# Substitutions in a Nanobody against a MaoC-like Dehydratase Domain Protein

The target was the N-terminal part of a MaoC-like dehydratase domain-containing protein from Chloroflexota, and the binder was a nanobody. Residues are numbered sequentially along each chain.

Target sequence: MNVLDAEIGQNYGPYELKFEDKNINDYINCVTFPENKEIYNEYLPPFLVIALALSNLIEEIQLFNIGLEAVHSGQEVTWNREIYSNEIIYAKGKLSSKKSIKKSLFLVFLVEYTDKKDEIVGSSVSKIILNEK

Starting nanobody sequence: QVQLVQSGGGLVQAGGSLRLSCAASVRLSSIFAMGWYRQAPGKQRELVADIASSGNTYYADSGKGRFTISRDNAKNTVYLQMNRLKPEDTAVYYCHAIDFFNPKRGAWGQGTQVTVSS

The structures and the binding outcomes alike were computed from predicted interfaces; none has been measured.

## Phenylalanine 32 to tryptophan, threonine 57 to isoleucine

The first variant changed two binder residues. Phe32, in CDR1, sat against the target's Phe47, Ile50, Ala51, Leu54 and His72, a largely apolar surface. Thr57, in CDR2, had no steady contact with the target. The variant came out behind the starting design in the prediction, so the starting design remained the baseline. Neither new side chain could be placed with confidence. Tryptophan is also aromatic but larger, and may have been too bulky for the space phenylalanine filled, although the share owed to Ile57 is unknown.

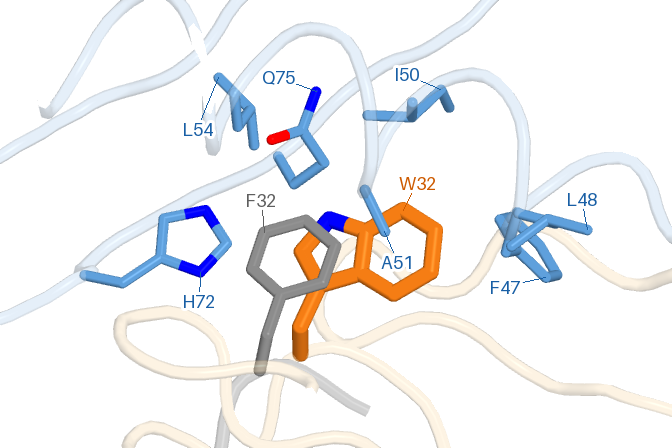
Close-up of phenylalanine 32 to tryptophan, with the old side chain in gray, the new one in orange and target residues, including Phe47, Ile50, Ala51, Leu54 and His72, in blue. Only one of the repeated predictions is pictured each time, with dashes for its possible hydrogen bonds; the description keeps to bonds found in a majority of the models.

## Asparagine 102 to glutamate, lysine 104 to leucine

Both substitutions fell in CDR3. Asn102 made no steady contact, while Lys104 lay against the target's Leu52. Predicted affinity was higher than for the starting design, and this variant became the baseline. Glu102 still touched nothing steadily, but Leu104 now reached Asn23, Ile24, Leu48 and Leu52 of the target. An apolar side chain probably suits this mostly apolar patch better than a charged one, though the two substitutions were tested together.

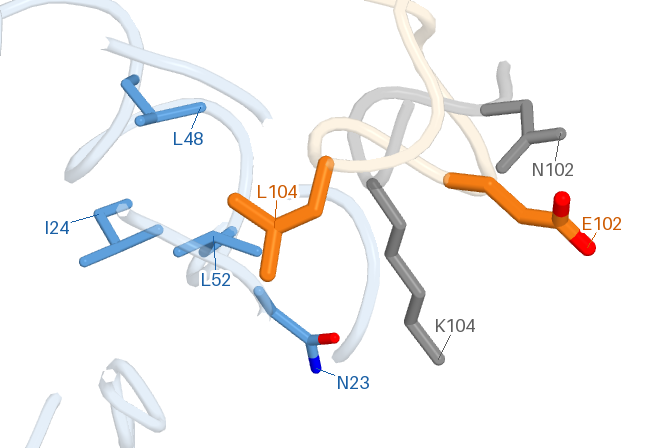
Close-up of lysine 104 to leucine and asparagine 102 to glutamate, with target residues Asn23, Ile24, Leu48 and Leu52.

## Serine 53 to leucine

Ser53, in CDR2, hydrogen-bonded to the target's His72 and rested against it. Its replacement by leucine, the only change in this variant, was predicted to destabilize the complex strongly, and the baseline stood. The model gave no reliable position for Leu53. Leucine's side chain cannot form a hydrogen bond, so losing the polar link to His72 is a likely part of the cost.

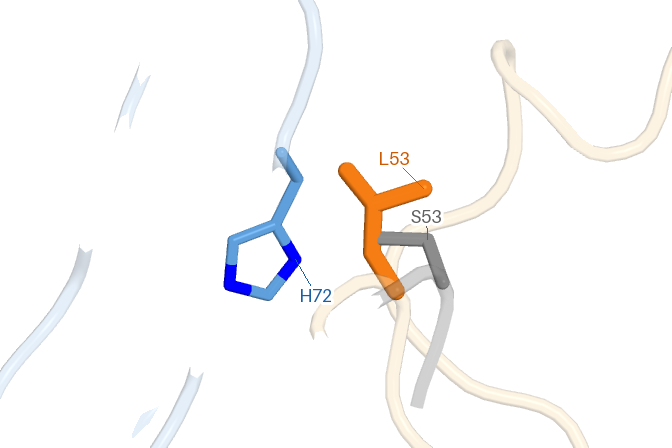
Close-up of serine 53 to leucine, laid onto the earlier design's pose, with target residue His72.

## Serine 53 to asparagine, leucine 104 to tyrosine

This variant paired a CDR2 substitution with one in CDR3. In the baseline, Ser53 hydrogen-bonded to the target's His72, and Leu104 covered Asn23, Ile24, Leu48 and Leu52. The pair was computed to be unfavorable, and the baseline was kept. Asn53 still lay against His72 but without the hydrogen bond, and Tyr104 kept only Asn23 and Leu52. The binder's Leu47 also lost Pro45, and its Ser54 lost His72. Weaker polar and apolar contacts could both have contributed, and the variant does not separate them.

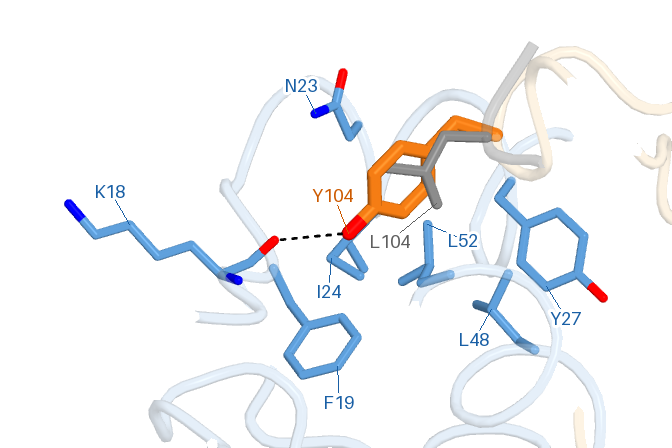
Close-up of leucine 104 to tyrosine, with target residues including Asn23, Ile24, Leu48 and Leu52.

## Serine 54 to leucine, phenylalanine 100 to leucine

Ser54, in CDR2, touched the target's His72, Ser73 and Gly74. Phe100, in CDR3, lay against Ile58 and His72. With both changed to leucine, predicted affinity was lower, and the baseline did not change. Leu54 kept its three neighbors and added Gln75, while Leu100 met Ala51, Leu54 and Ile58 but no longer His72. Elsewhere, Ser53 lost its hydrogen bond to His72 and Asn56 its contact with Gln75. The new leucines therefore gained some contacts, but perhaps at the expense of the polar link nearby.

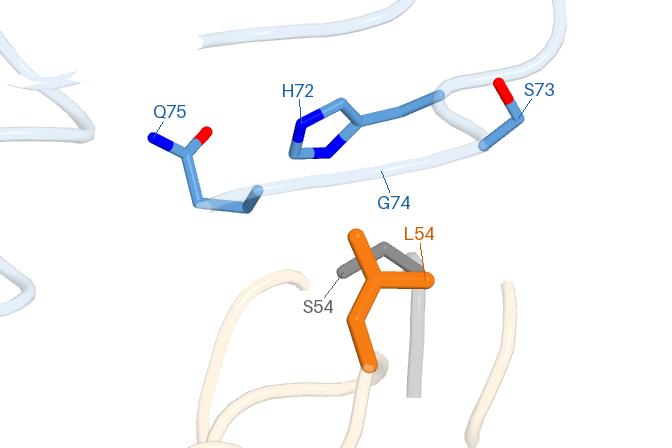
Close-up of serine 54 to leucine, with target residues His72, Ser73, Gly74 and Gln75.

## Leucine 104 to lysine

This variant returned position 104 alone to its original lysine, leaving Glu102 in place. Leu104 had been in contact with the target's Asn23, Ile24, Leu48 and Leu52. The substitution was expected to hurt binding, and leucine stayed in the baseline. Lys104 formed a salt bridge with the target's Asp21 and still touched Ile24 and Leu52, but it left Asn23 and Leu48; the binder's Leu47 also lost Pro45. The new charge pairing apparently did not repay the lost apolar contact.

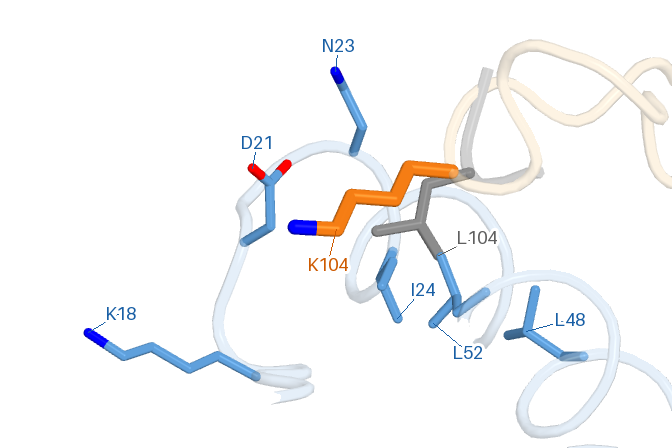
Close-up of leucine 104 to lysine, with target residues including Asp21, Asn23, Ile24, Leu48 and Leu52.

## Asparagine 56 to methionine

Asn56, in CDR2, used its side chain to hydrogen-bond to the backbone of the target's Gln75, which it also touched. Changed alone to methionine, it was predicted to stabilize the complex, and the variant became the baseline. Met56 gave up the hydrogen bond but spread over Phe47, Gln75, Glu76 and Val77. Small contacts from the binder's Leu47 to Pro45 and from its Ser54 to Ser73 disappeared. A longer, apolar side chain probably makes better use of Phe47 and Val77 than asparagine could.

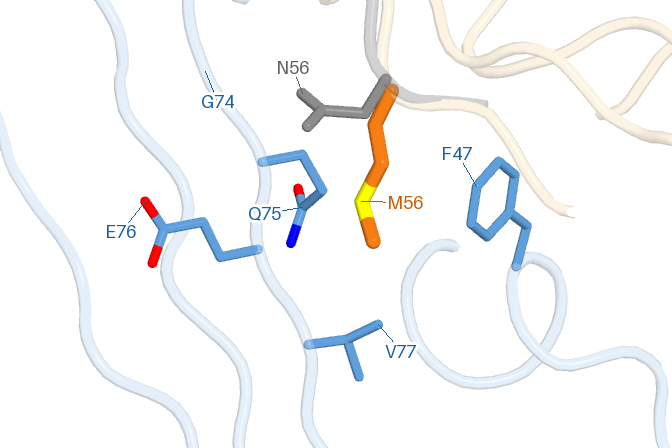
Close-up of asparagine 56 to methionine, with target residues Phe47, Gly74, Gln75, Glu76 and Val77.

## Alanine 52 to proline

Ala52, a small CDR2 residue, sat against the target's Phe47. Proline in its place, with nothing else changed, came out far behind the baseline in the prediction and was not carried forward. No dependable pose emerged for Pro52. Proline restricts the backbone, so it may have disturbed the loop that holds several contact residues.

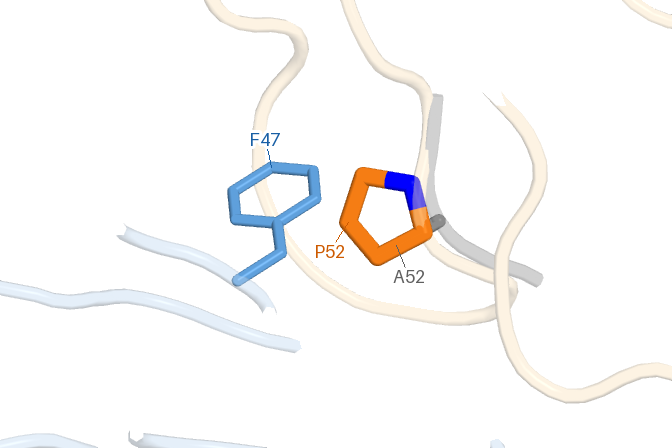
Close-up of alanine 52 to proline, laid onto the earlier design's pose, with target residue Phe47.

## Alanine 52 to isoleucine, isoleucine 98 to tyrosine

Here Ala52 again began against the target's Phe47, and Ile98, in CDR3, touched Phe47 and Leu48. The double substitution was computed to be highly unfavorable, leaving the baseline unchanged. Ile52 kept Phe47 and added Gln75, while Tyr98 moved to Tyr27 and Ala51. Several contacts appeared, including a hydrogen bond from the backbone of the binder's Phe101 to Ser55. Others were lost: Phe32 to Leu54, Ser54 to His72 and Met56 to Gln75. The bulkier side chains may have disturbed their neighbors, but which one mattered more is unresolved.

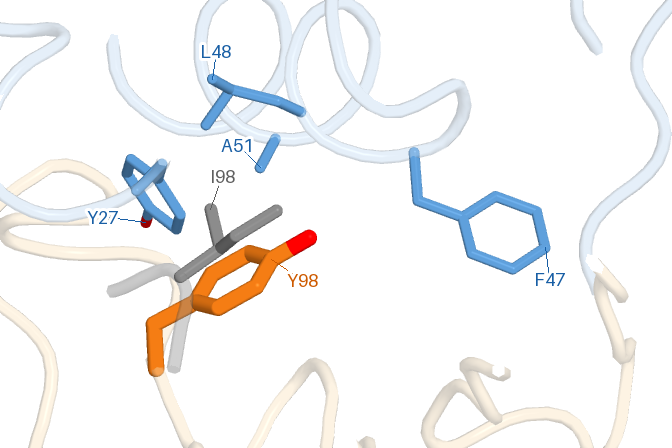
Close-up of isoleucine 98 to tyrosine, with target residues Tyr27, Phe47, Leu48 and Ala51.

## Aspartate 99 to leucine, phenylalanine 101 to leucine

Both positions lie in CDR3. Asp99 had no steady contact, and Phe101 lay against the target's Phe64. The pair was expected to help binding, and the variant became the baseline. Yet Leu99 still made no steady contact, and Leu101 touched the same Phe64. The contacts do not explain the gain, nor do they show which substitution produced it.

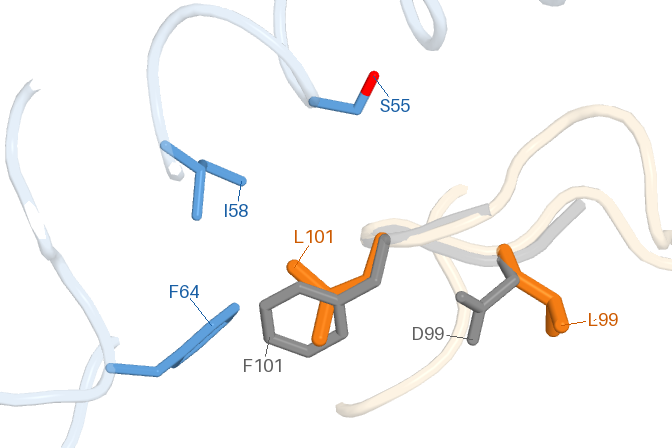
Close-up of phenylalanine 101 to leucine and aspartate 99 to leucine, with target residues Ser55, Ile58 and Phe64.

## Methionine 56 to asparagine, leucine 104 to lysine

This variant restored the original residues at two positions. Met56 had covered the target's Phe47, Gln75, Glu76 and Val77, and Leu104 had lain against Leu48 and Leu52. Predicted affinity was much lower, and the baseline held. Neither Asn56 nor Lys104 could be placed confidently. Exchanging two apolar side chains for polar or charged ones probably weakened the fit to the apolar parts of both patches.

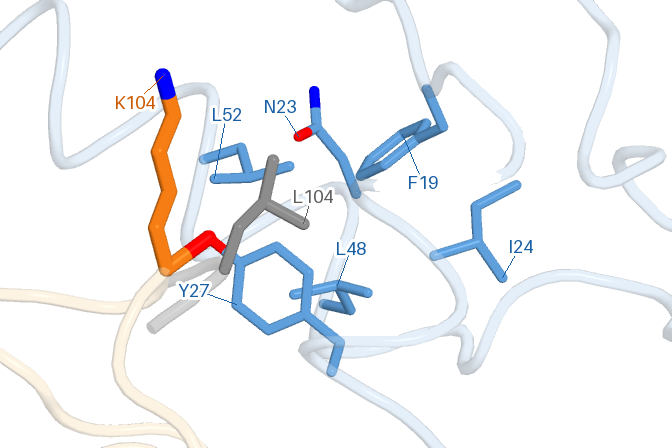
Close-up of leucine 104 to lysine, with target residues including Asn23, Ile24, Leu48 and Leu52.

## Leucine 101 to phenylalanine, leucine 104 to tyrosine

Leu101 touched the target's Phe64, and Leu104 touched Leu48 and Leu52. Placing an aromatic residue at both positions was predicted to destabilize the complex by a wide margin, so both leucines stayed. Phe101 kept Phe64 and added Ile58; Tyr104 reached Asn23, Ile24 and Leu52 but left Leu48. More residues were touched, not fewer, so the contacts do not account for the size of the drop.

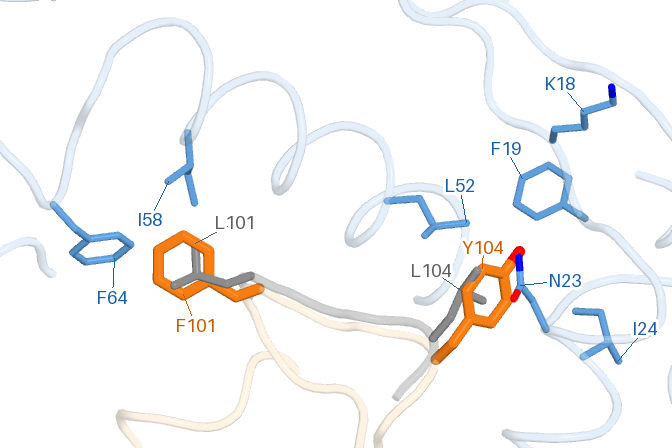
Close-up of leucine 104 to tyrosine and leucine 101 to phenylalanine, with target residues including Asn23, Ile24, Leu52, Ile58 and Phe64.

## Methionine 56 to glycine, leucine 104 to glycine

Met56 spanned the target's Phe47, Gln75, Glu76 and Val77, while Leu104 met Leu48 and Leu52. With glycine at both positions, the variant fell far behind the baseline in the prediction and was dropped. Only faint contacts remained: Gly56 with Phe47 and Gln75, and Gly104 with Asn23, Ile24, Tyr27 and Leu48. Minor gains by the binder's Tyr37, Ala52 and Ser54 did not make up for this. Glycine has no side chain to cover an apolar surface, which is the likely reason.

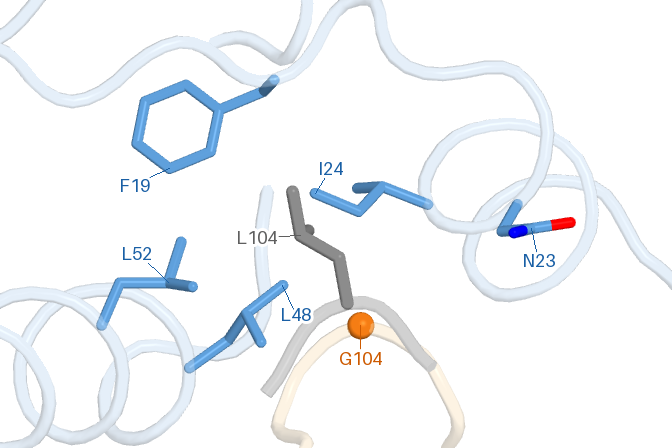
Close-up of leucine 104 to glycine, with target residues Phe19, Asn23, Ile24, Leu48 and Leu52.

## Serine 53 to threonine, phenylalanine 100 to asparagine

Ser53 hydrogen-bonded to the target's His72, and Phe100 lay against Leu54, Ile58 and His72. Together the substitutions were expected to hurt binding badly, and the baseline was retained. Thr53 made no steady contact, and Asn100 only grazed Ser55 and Ile58; the binder's Ser54 also lost Gln75. A small polar side chain is a poor substitute for an aromatic ring on apolar surface, but the loss at position 53 may have counted as well.

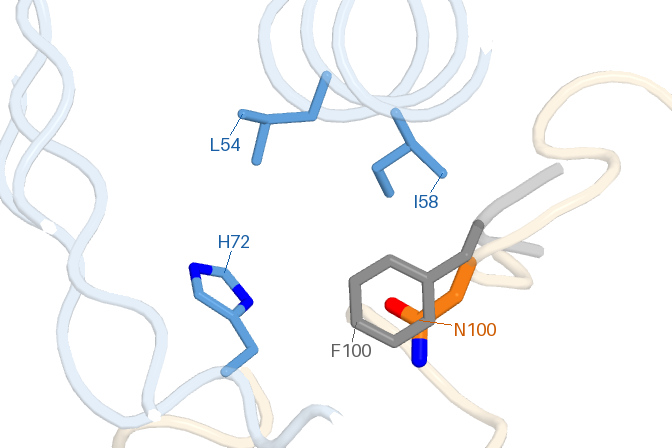
Close-up of phenylalanine 100 to asparagine, with target residues Leu54, Ile58 and His72.

## Phenylalanine 32 to tyrosine, aspartate 50 to valine

Phe32 occupied the same apolar surface as at the outset, touching Phe47, Ile50, Ala51, Leu54 and His72. Asp50, in CDR2, sat against Phe47. The pair was computed to be strongly unfavorable, and neither change was kept. Neither new residue had a trustworthy position. Tyrosine would bring a polar hydroxyl group to a mostly apolar site, which may be one cause, but the effect of losing Asp50's charge cannot be separated from it.

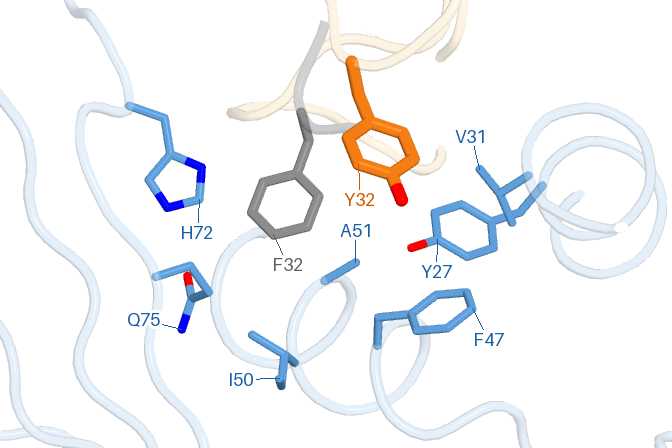
Close-up of phenylalanine 32 to tyrosine, with target residues including Phe47, Ile50, Ala51 and His72.

## Aspartate 50 to glycine, serine 54 to histidine

Asp50 again lay against the target's Phe47, and Ser54 touched Gly74 and Gln75. This variant, too, had a much lower predicted affinity, and the baseline remained in place. Gly50 barely met Cys30, whereas His54 kept its two neighbors and added His72. The whole pose shifted: the binder's Arg27 gained a salt bridge with Glu69, but Phe32 lost Ile50 and His72, and Ala33 lost Phe47. The loosened hold of Phe32 and Ala33 probably outweighed the new contacts.

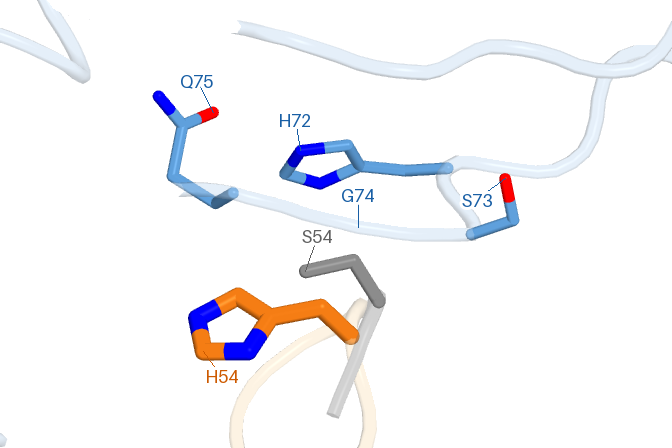
Close-up of serine 54 to histidine, with target residues His72, Ser73, Gly74 and Gln75.

## The resulting design

The best design was the baseline that stood after the last variant. It carried methionine 56, leucine 99, leucine 101, glutamate 102 and leucine 104, and its predicted affinity was far higher than that of the starting design. Its modelled interface is only moderately confident.

Final nanobody sequence: QVQLVQSGGGLVQAGGSLRLSCAASVRLSSIFAMGWYRQAPGKQRELVADIASSGMTYYADSGKGRFTISRDNAKNTVYLQMNRLKPEDTAVYYCHAILFLEPLRGAWGQGTQVTVSS

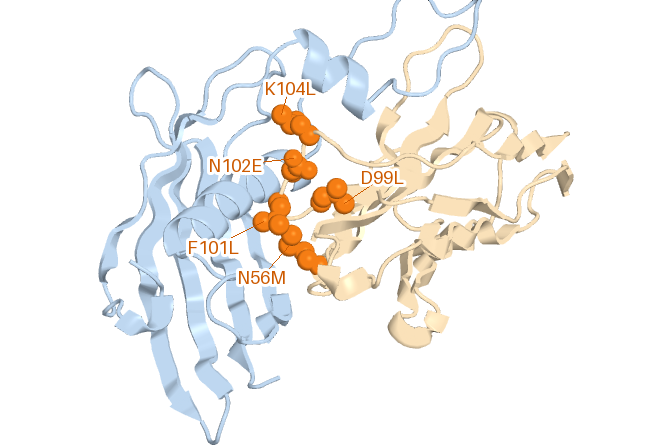
The whole final complex, with the target in pale blue, the binder in pale orange and the side chains that differ from the start as orange spheres.

## What this target wants from a binder

The predictions favor apolar side chains over the target's apolar patches. At position 104, leucine was preferred: lysine was worse on its own, and tyrosine and glycine failed in combinations. At position 56, methionine outranked asparagine in a direct comparison, and glycine fared badly in a pair. Phenylalanine was favored at positions 32 and 100, and isoleucine at 98, although their replacements were only tested alongside other changes.

CDR2 appears to need small residues beside these anchors. Serine 53, with its hydrogen bond to the target's His72, was clearly preferred to leucine; asparagine and threonine also lost, but in pairs. Alanine 52 should not become proline, and isoleucine there is doubtful. Keeping aspartate 50 and serine 54 is the safer choice, since every variant that changed either one ranked lower, always with a second substitution.

Leucines at 99 and 101 were favorable together for reasons the contacts do not reveal, and the role of glutamate 102 is unresolved. Above all, the predictions advise against trading apolar cover for a new polar or charged contact: the salt bridge gained by lysine 104 did not rescue its variant.